# A nanobody on a zinicin-like metallopeptidase

The surface covered in this study belongs to a zinicin-like metallopeptidase from Sediminivirga luteola, possibly a single domain of the protein. It is a patch of helix ends and adjoining loops, where leucine, alanine and proline lie beside acidic side chains. The binder is a nanobody of 112 residues. All structures here are predicted, and every statement about binding is computed from them, not measured.

Target sequence: MNDARRLRRDRRGRGLRGPLLDSVHPAARRRELVFERNYAGQLRALRRRHPELEAVRFGLQRVPVFPAGEDLPLGRVLPASEASPAHIVLFRRPIETRAQDSRELPEIIGEVLRQQVALLLGIDEDEV

Starting nanobody: EVQLVESGGGLVQAGGSLRLSCVASGITFPTPRLAWYRQPPGNERDWVATIIGTMLLYADSVKGRFTVSRDNAKNTLYLQMNSLEPEDTATYYCWDYSRKIWGQGTLVTVSS

A model of the two together, with the target as the first chain:
Amino acid sequence: MNDARRLRRDRRGRGLRGPLLDSVHPAARRRELVFERNYAGQLRALRRRHPELEAVRFGLQRVPVFPAGEDLPLGRVLPASEASPAHIVLFRRPIETRAQDSRELPEIIGEVLRQQVALLLGIDEDEV
Amino acid sequence: EVQLVESGGGLVQAGGSLRLSCVASGITFPTPRLAWYRQPPGNERDWVATIIGTMLLYADSVKGRFTVSRDNAKNTLYLQMNSLEPEDTATYYCWDYSRKIWGQGTLVTVSS
């Protein structure tokens, strides 16, 4: 029971194993939390430099719902409209795929954030 | 050189309205990003609003009450301030992101 329950518990108690619920697996959840921490840190630094980003919503999705063109995007910019604030969304899995290891992840996240902010604000990336 | 000059500040009662102007000189067509900031007495300068082309960004504290706009023919940035509150009391500055220059400021005082 407990050996099978440990495997079953990993599917039920600590996370589910299978194609349906990737984010409930313990290792997948840990990678997700590491990414979120790095993302929050990079975003916090960027907001201190650019106060107007207060008006911008920043989101995080596992993968793009509908990829633009043939390339898998790392992020997406949605300019402000009457119905919604300006929004930047990063895509976790494409970004993780670009990292050679976990040490590279904060750098890539920061680079993607700067690229998306540059697009939103209409400035060169080196001004971000 | 490019200069920014704010005007339109003054004393107003709470609930009132003011329109600030920021006139830019030395810019043929100010396509750069422009912003309004404010500095309450004894405090740091706070971001108020930014205009980028047709995109408008507002700080939460002023959203729905303030409107930023510009008239490129007159090289003028505007801030329409409605439903003013005593907390809006500050010196208001315009900011040119590209040239990193501030105006001299115009004082807005909102009394209870």

Residues are numbered sequentially along each chain, not by an antibody scheme. Substitutions are always in the binder, and target residues are identified as such. Each round alters the parent, meaning the best design so far.

## CDR2 and the target helices

Round 1 makes I52T and L57R in CDR2, where I52 rests on target L121 and L57 lies against target E52 and A55. The variant is predicted to bind far less avidly than the parent. No reliable pose emerges. Both substitutions replace hydrocarbon with polar groups, which may spoil the nonpolar packing.

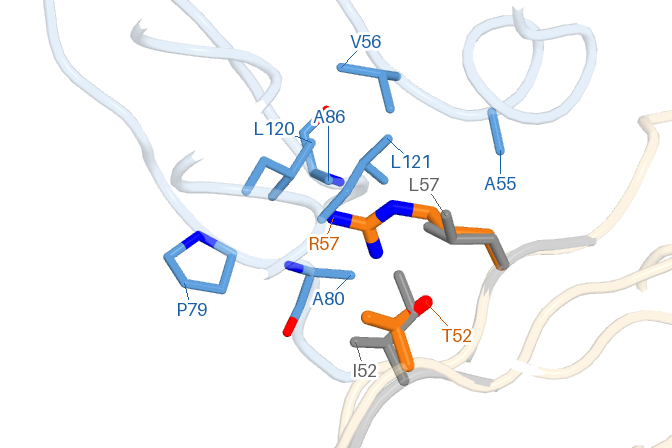
L57R and I52T are laid onto the parent's pose near target A55, V56, L120 and L121, with old side chains gray, new ones orange and target residues blue. Only one of the repeated predictions is pictured each time, with dashes for its possible hydrogen bonds; the description keeps to bonds found in a majority of the models.

Round 2 pairs L57I with Y58L. L57 meets target E52 and A55, while Y58 only grazes that alanine. Following these changes, the target is predicted to be bound far worse, and the complex cannot be modelled with confidence. Both new residues are hydrophobic, so shape may matter: isoleucine branches closer to the backbone than leucine, and position 58 loses its ring.

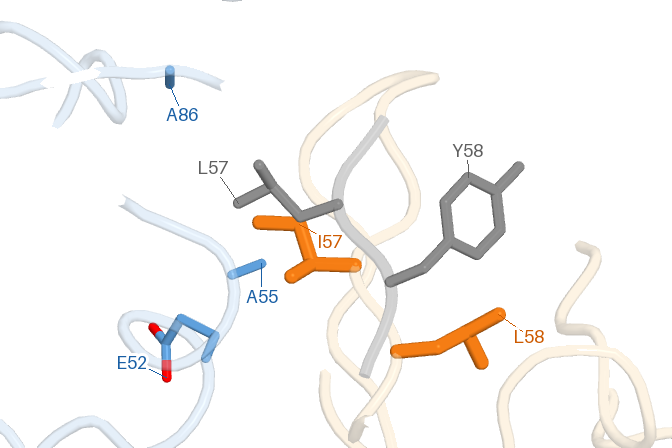
L57I and Y58L are shown with target E52, A55 and A86.

## CDR1, CDR3 and CDR2 around target E52

Round 3 combines R33A in CDR1 with Y97K and S98N in CDR3. R33 lies on target I123 and Y97 on target E52, while S98 has no steady partner. Scoring predicts poorer binding. K97 forms a salt bridge with target E52 and reaches I123, and N98 hydrogen-bonds to the backbone of target G122, but A33 merely brushes target L121. The shortened side chain at 33 may cost more than the new bonds repay.

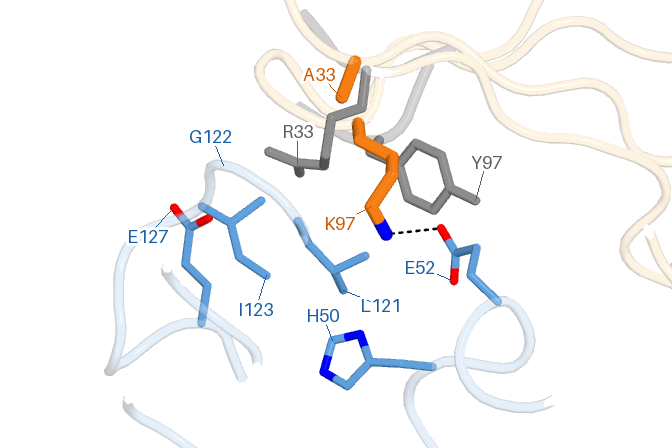
Y97K and R33A are shown with target H50, E52, L121 and I123.

Round 4 introduces R33G, L57F and A59H. R33 contacts target I123, L57 contacts target E52 and A55, and A59 skims target E54. The predicted verdict is a greatly impaired binder, without a dependable pose. One side chain disappears and two grow, so lost packing and crowding are both possible.

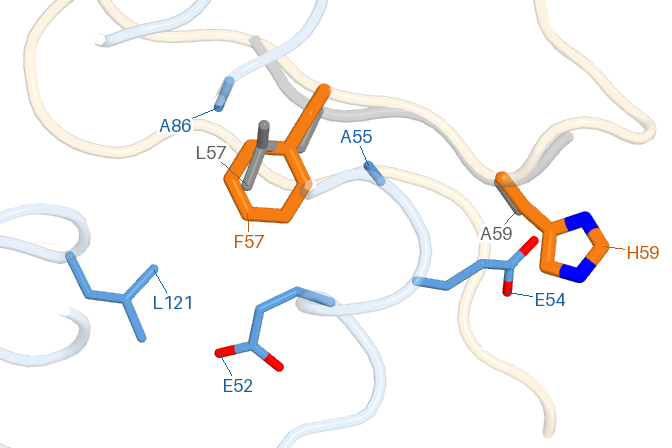
L57F and A59H are laid onto the parent's pose near target E52, E54 and A55.

Round 5 makes R33G and Y97S, replacing the side chains that lie on target I123 and E52, respectively. Relative to the parent, the pair greatly weakens the modelled association. No convincing pose is found, plausibly because glycine and serine are too small to fill the vacated space.

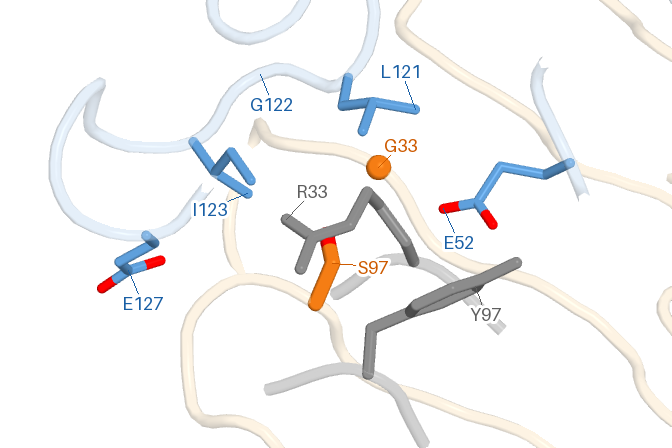
R33G and Y97S are shown with target E52, L121 and I123.

Round 6 tries R33W and T50H, where R33 meets target I123 and T50 lightly touches target E52. This variant is expected to bind much less avidly than the parent. Its placement is uncertain, and the two rigid rings may be hard to accommodate.

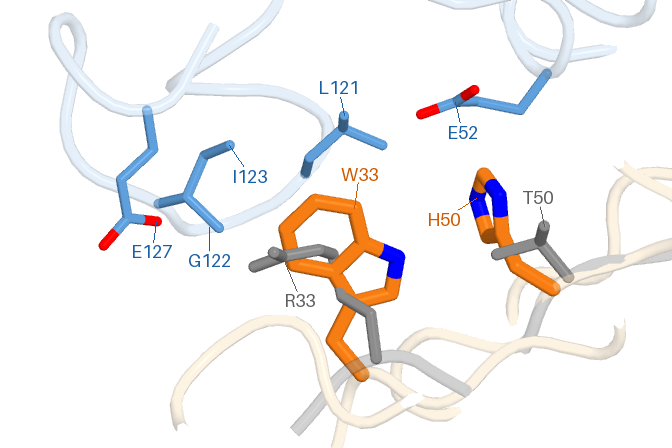
R33W and T50H are shown with target E52, L121 and I123.

Round 7 makes Y58H and Y97F. Y58 skims target A55, and Y97 rests on target E52. After these substitutions, the target is expected to be bound worse. H58 and F97 keep the same contacts, which leaves the decline unexplained. The starting design remains the parent.

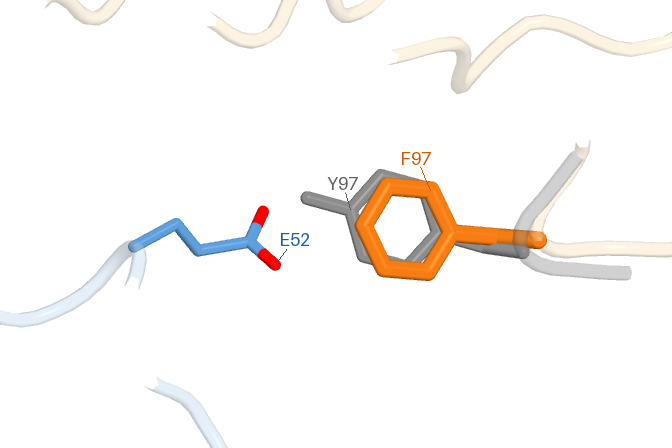
Y97F is shown beside target E52.

## The target segment from L119 to E127

Round 8 joins I52V to G53R. I52 sits on target L121, and G53 makes no lasting contact. Scoring points to better predicted binding, and this design becomes the parent. V52 keeps the leucine contact, while R53 lies against target G122 and hydrogen-bonds to its backbone. That added attachment may outweigh the loss of contact between binder M55 and target A80, although the two substitutions are not tested separately.

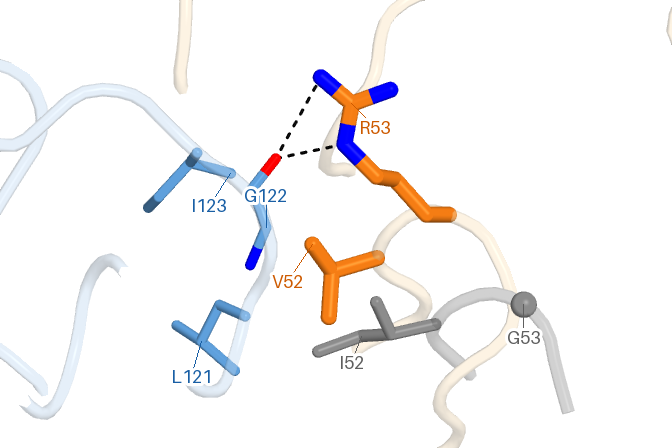
I52V and G53R are shown with target L121, G122 and I123.

Round 9 makes R33N, L34T and Y97K. In the current parent, R33 forms a salt bridge with target E52, Y97 packs and hydrogen-bonds against the same glutamate, and L34 has no steady target contact. The computed verdict is an improved binder, and all three substitutions are carried forward.

The pose shifts. K97 takes over the salt bridge, hydrogen-bonds to target H50 and lies along target I123. N33 hydrogen-bonds to the backbone of target L121, and T34 stays out of contact. Binder W47 gains target A55 and binder M55 gains target P79 and A80, while R53 loses its hold on target G122. Since K97 also appears in round 3, its value probably depends on its neighbours: here lysine can serve the acid while asparagine serves the backbone.

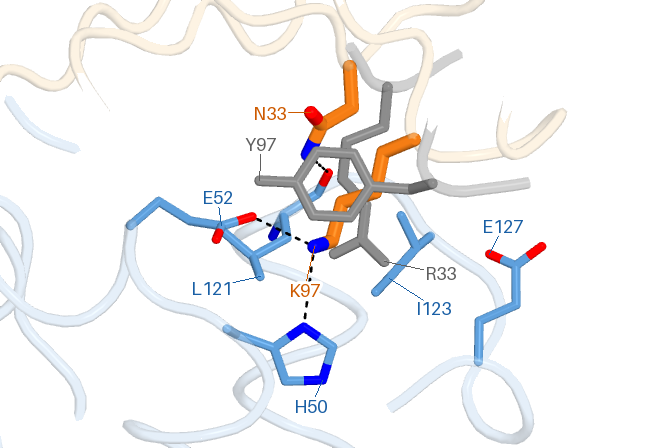
Y97K and R33N are shown with target H50, E52, L121 and I123.

Round 10 tests T50V and Y58F, at residues that only brush target E52 and A55, respectively. Compared with the parent, the pair sharply weakens the predicted association. V50 now presses on target E52, and F58 still skims the alanine. Each substitution removes a hydroxyl, and a nonpolar group may be a poor neighbour for the carboxylate, but these contacts do not fully explain so large a loss.

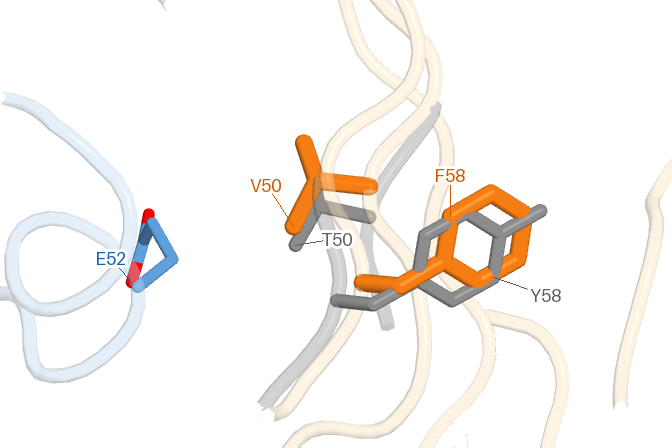
T50V and Y58F are shown with target E52.

Round 11 brings in L56P and S98N. L56 grazes target A80, and S98 lightly touches target G122, I123 and E127. The variant is predicted to bind more avidly and becomes the parent. N98 hydrogen-bonds to the backbone of target G122, whereas P56 has no steady partner. Elsewhere, binder L57 reaches target V56 and binder K100 forms a salt bridge with target E127. The longer amide may secure CDR3 while proline stiffens CDR2, and either could contribute.

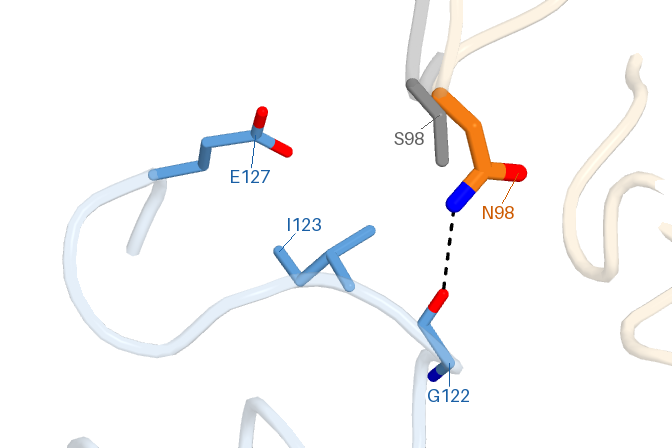
S98N is shown with target G122, I123 and E127.

## The target loops at P79 and G122

Round 12 makes R53P and M55T. R53 now only skims target L119 and G122, while M55 spans target P79, A80 and L120. With these changes, the target is predicted to be bound worse than by the parent. P53 rests on target G122, but T55 retains only target A80. Threonine seems too short to cover the nonpolar patch that flexible methionine reaches.

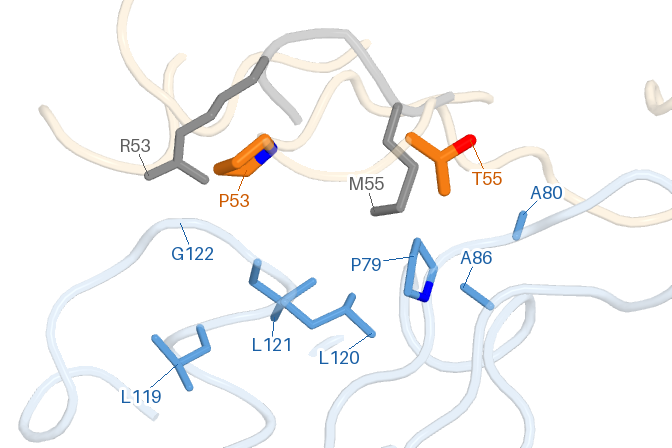
M55T and R53P are shown with target P79, A80, L120 and G122.

Round 13 makes N33R and N98L, replacing the asparagines that hydrogen-bond to the backbone of target L121 and G122. Scoring predicts much poorer binding. R33 lies on target L121 and forms a salt bridge with target E52, while L98 finds no steady partner. Binder P32 loses target G122, and binder L57 loses target E52 and V56. Another salt bridge to that glutamate apparently cannot replace the backbone bonds and the lost packing.

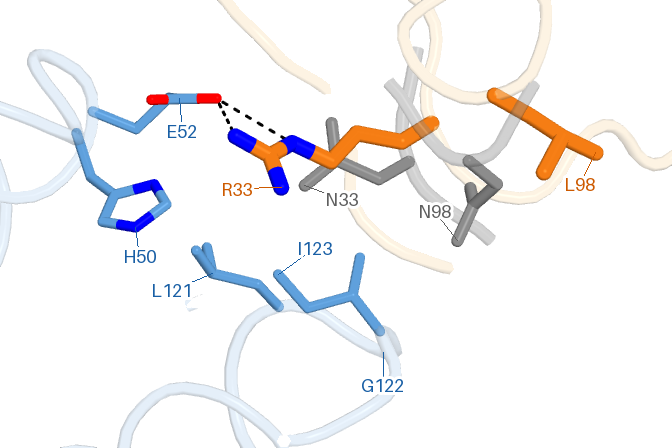
N33R and N98L are shown with target E52, L121 and G122.

## Between target E52 and L121

Round 14 combines T50N and V52F. T50 brushes target E52, and V52 sits on target L121. The predicted verdict is a severely impaired binder, for which no trustworthy pose appears. Phenylalanine may overfill a space suited to valine or isoleucine, though the change at 50 could share the blame.

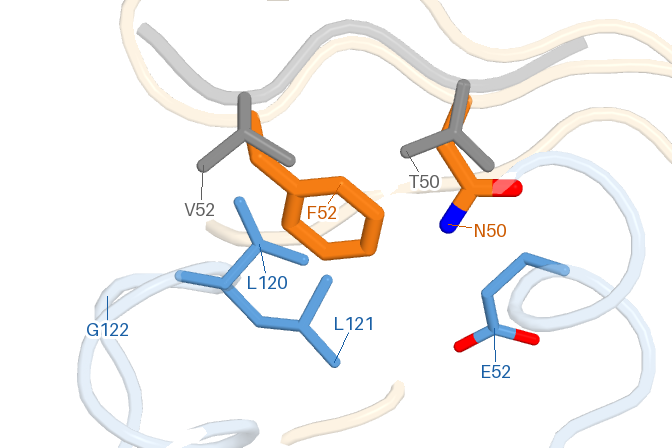
V52F and T50N are shown with target E52, L120 and L121.

Round 15 makes N33I and V52L. Both old residues meet target L121, N33 through a backbone hydrogen bond and V52 through packing. Relative to the parent, the modelled association is greatly weakened, and the pose is unresolved. An isoleucine side chain cannot form that hydrogen bond, and leucine may put its bulk in the wrong place.

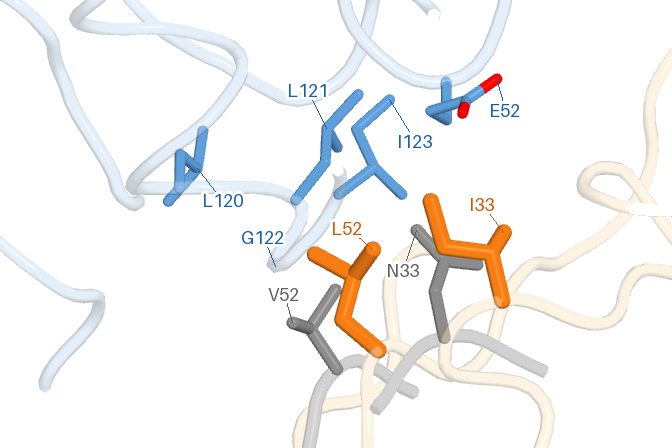
V52L and N33I are shown with target L120, L121 and G122.

Round 16 pairs T50A with K97R. T50 grazes target E52, while K97 bonds to target H50 and E52 and lies along I123. The variant is predicted to bind far less avidly. R97 keeps the polar bonds but loses target I123, and A50 has no steady contact. Binder R53 gains a backbone hydrogen bond to target L119, yet binder P32 and N98 lose target G122 and binder L57 loses target V56. Preserving charge does not seem sufficient to preserve the fit.

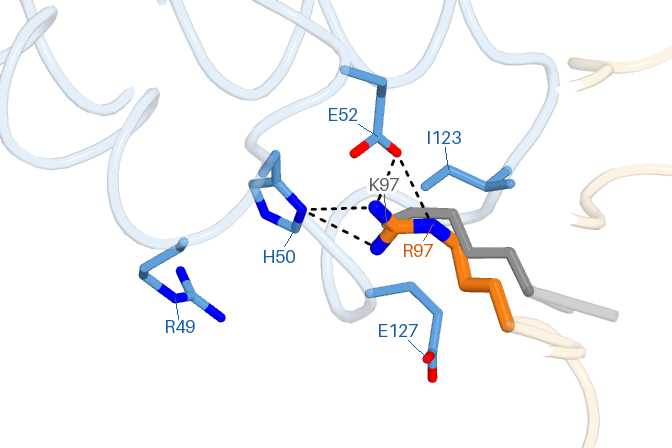
K97R is shown with target H50, E52, I123 and E127.

Round 17 makes N33E, V52L and Y58S. N33 hydrogen-bonds to target L121, V52 rests on it, and Y58 skims target A55. Following these substitutions, the target is expected to be bound far worse. E33 lies against target E52, where the like charges probably repel. L52 reaches target L120 as well as L121, and S58 still skims the alanine. Binder M55 loses target P79 and L120, perhaps displaced by the leucine, and binder P32 loses target G122.

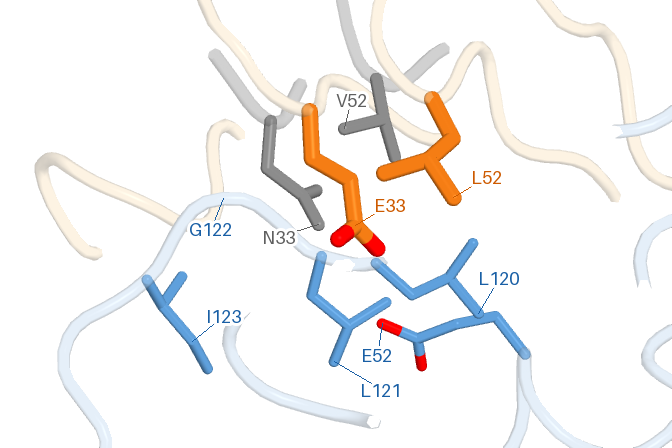
N33E and V52L are shown with target E52, L120 and L121.

Round 18 tries N33L and L57F. N33 bonds to the backbone of target L121, and L57 covers target E52, A55 and V56. Scoring indicates much poorer predicted binding. The pose shifts: L33 and binder P32 settle on target I123 and E127, while F57 meets target E52 and L121, and binder T50 presses on that glutamate. The backbone bond is gone and binder M55 leaves target P79 and A80, so the larger hydrophobic pair appears to trade a good fit for a poorer one.

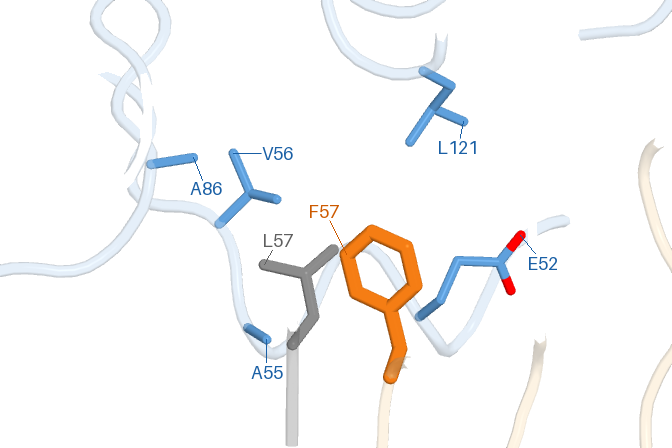
L57F is shown with target E52, A55, V56 and L121.

## The whole interface

The best design comes from round 11 and carries R33N, L34T, I52V, G53R, L56P, Y97K and S98N. It is predicted to bind far better than the starting nanobody, with a confidently modelled interface.

Final nanobody: EVQLVESGGGLVQAGGSLRLSCVASGITFPTPNTAWYRQPPGNERDWVATIVRTMPLYADSVKGRFTVSRDNAKNTLYLQMNSLEPEDTATYYCWDKNRKIWGQGTLVTVSS

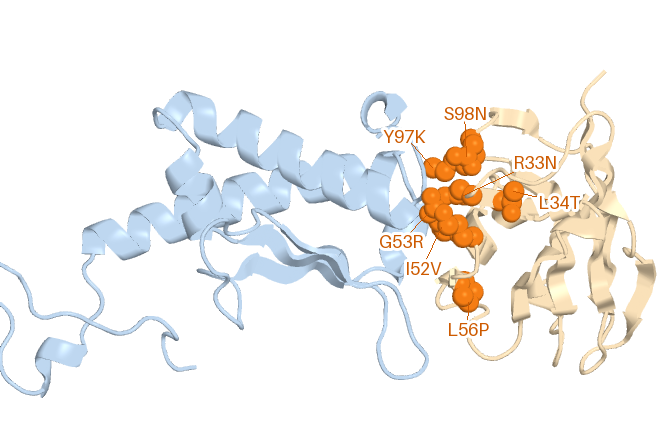
The final complex is shown with the target pale blue, the binder pale orange and the side chains that differ from the start as orange spheres.

The predictions favor well-fitted nonpolar side chains on one side of this site. Binder V52 rests on target L121, M55 spans target P79, A80 and L120, and L57 covers target E52, A55 and V56. From the framework, Y37 and W47 lie on target P51, with W47 also meeting target E52.

On the other side, they favor short amides for the exposed backbone and lysines for the acids. Binder N33 and N98 hydrogen-bond to target L121 and G122, with binder P32 against the glycine. Binder K97 engages target H50, E52 and I123, and binder K100 pairs with target E127.

The models argue against an acidic or nonpolar residue at binder position 33, leucine or phenylalanine at 52, a short side chain at 55, and replacing L57. They also favor keeping T50 and Y58, since every variant that changes either fares worse despite their light contacts. Because all substitutions are made in groups, these preferences are inferences about combinations.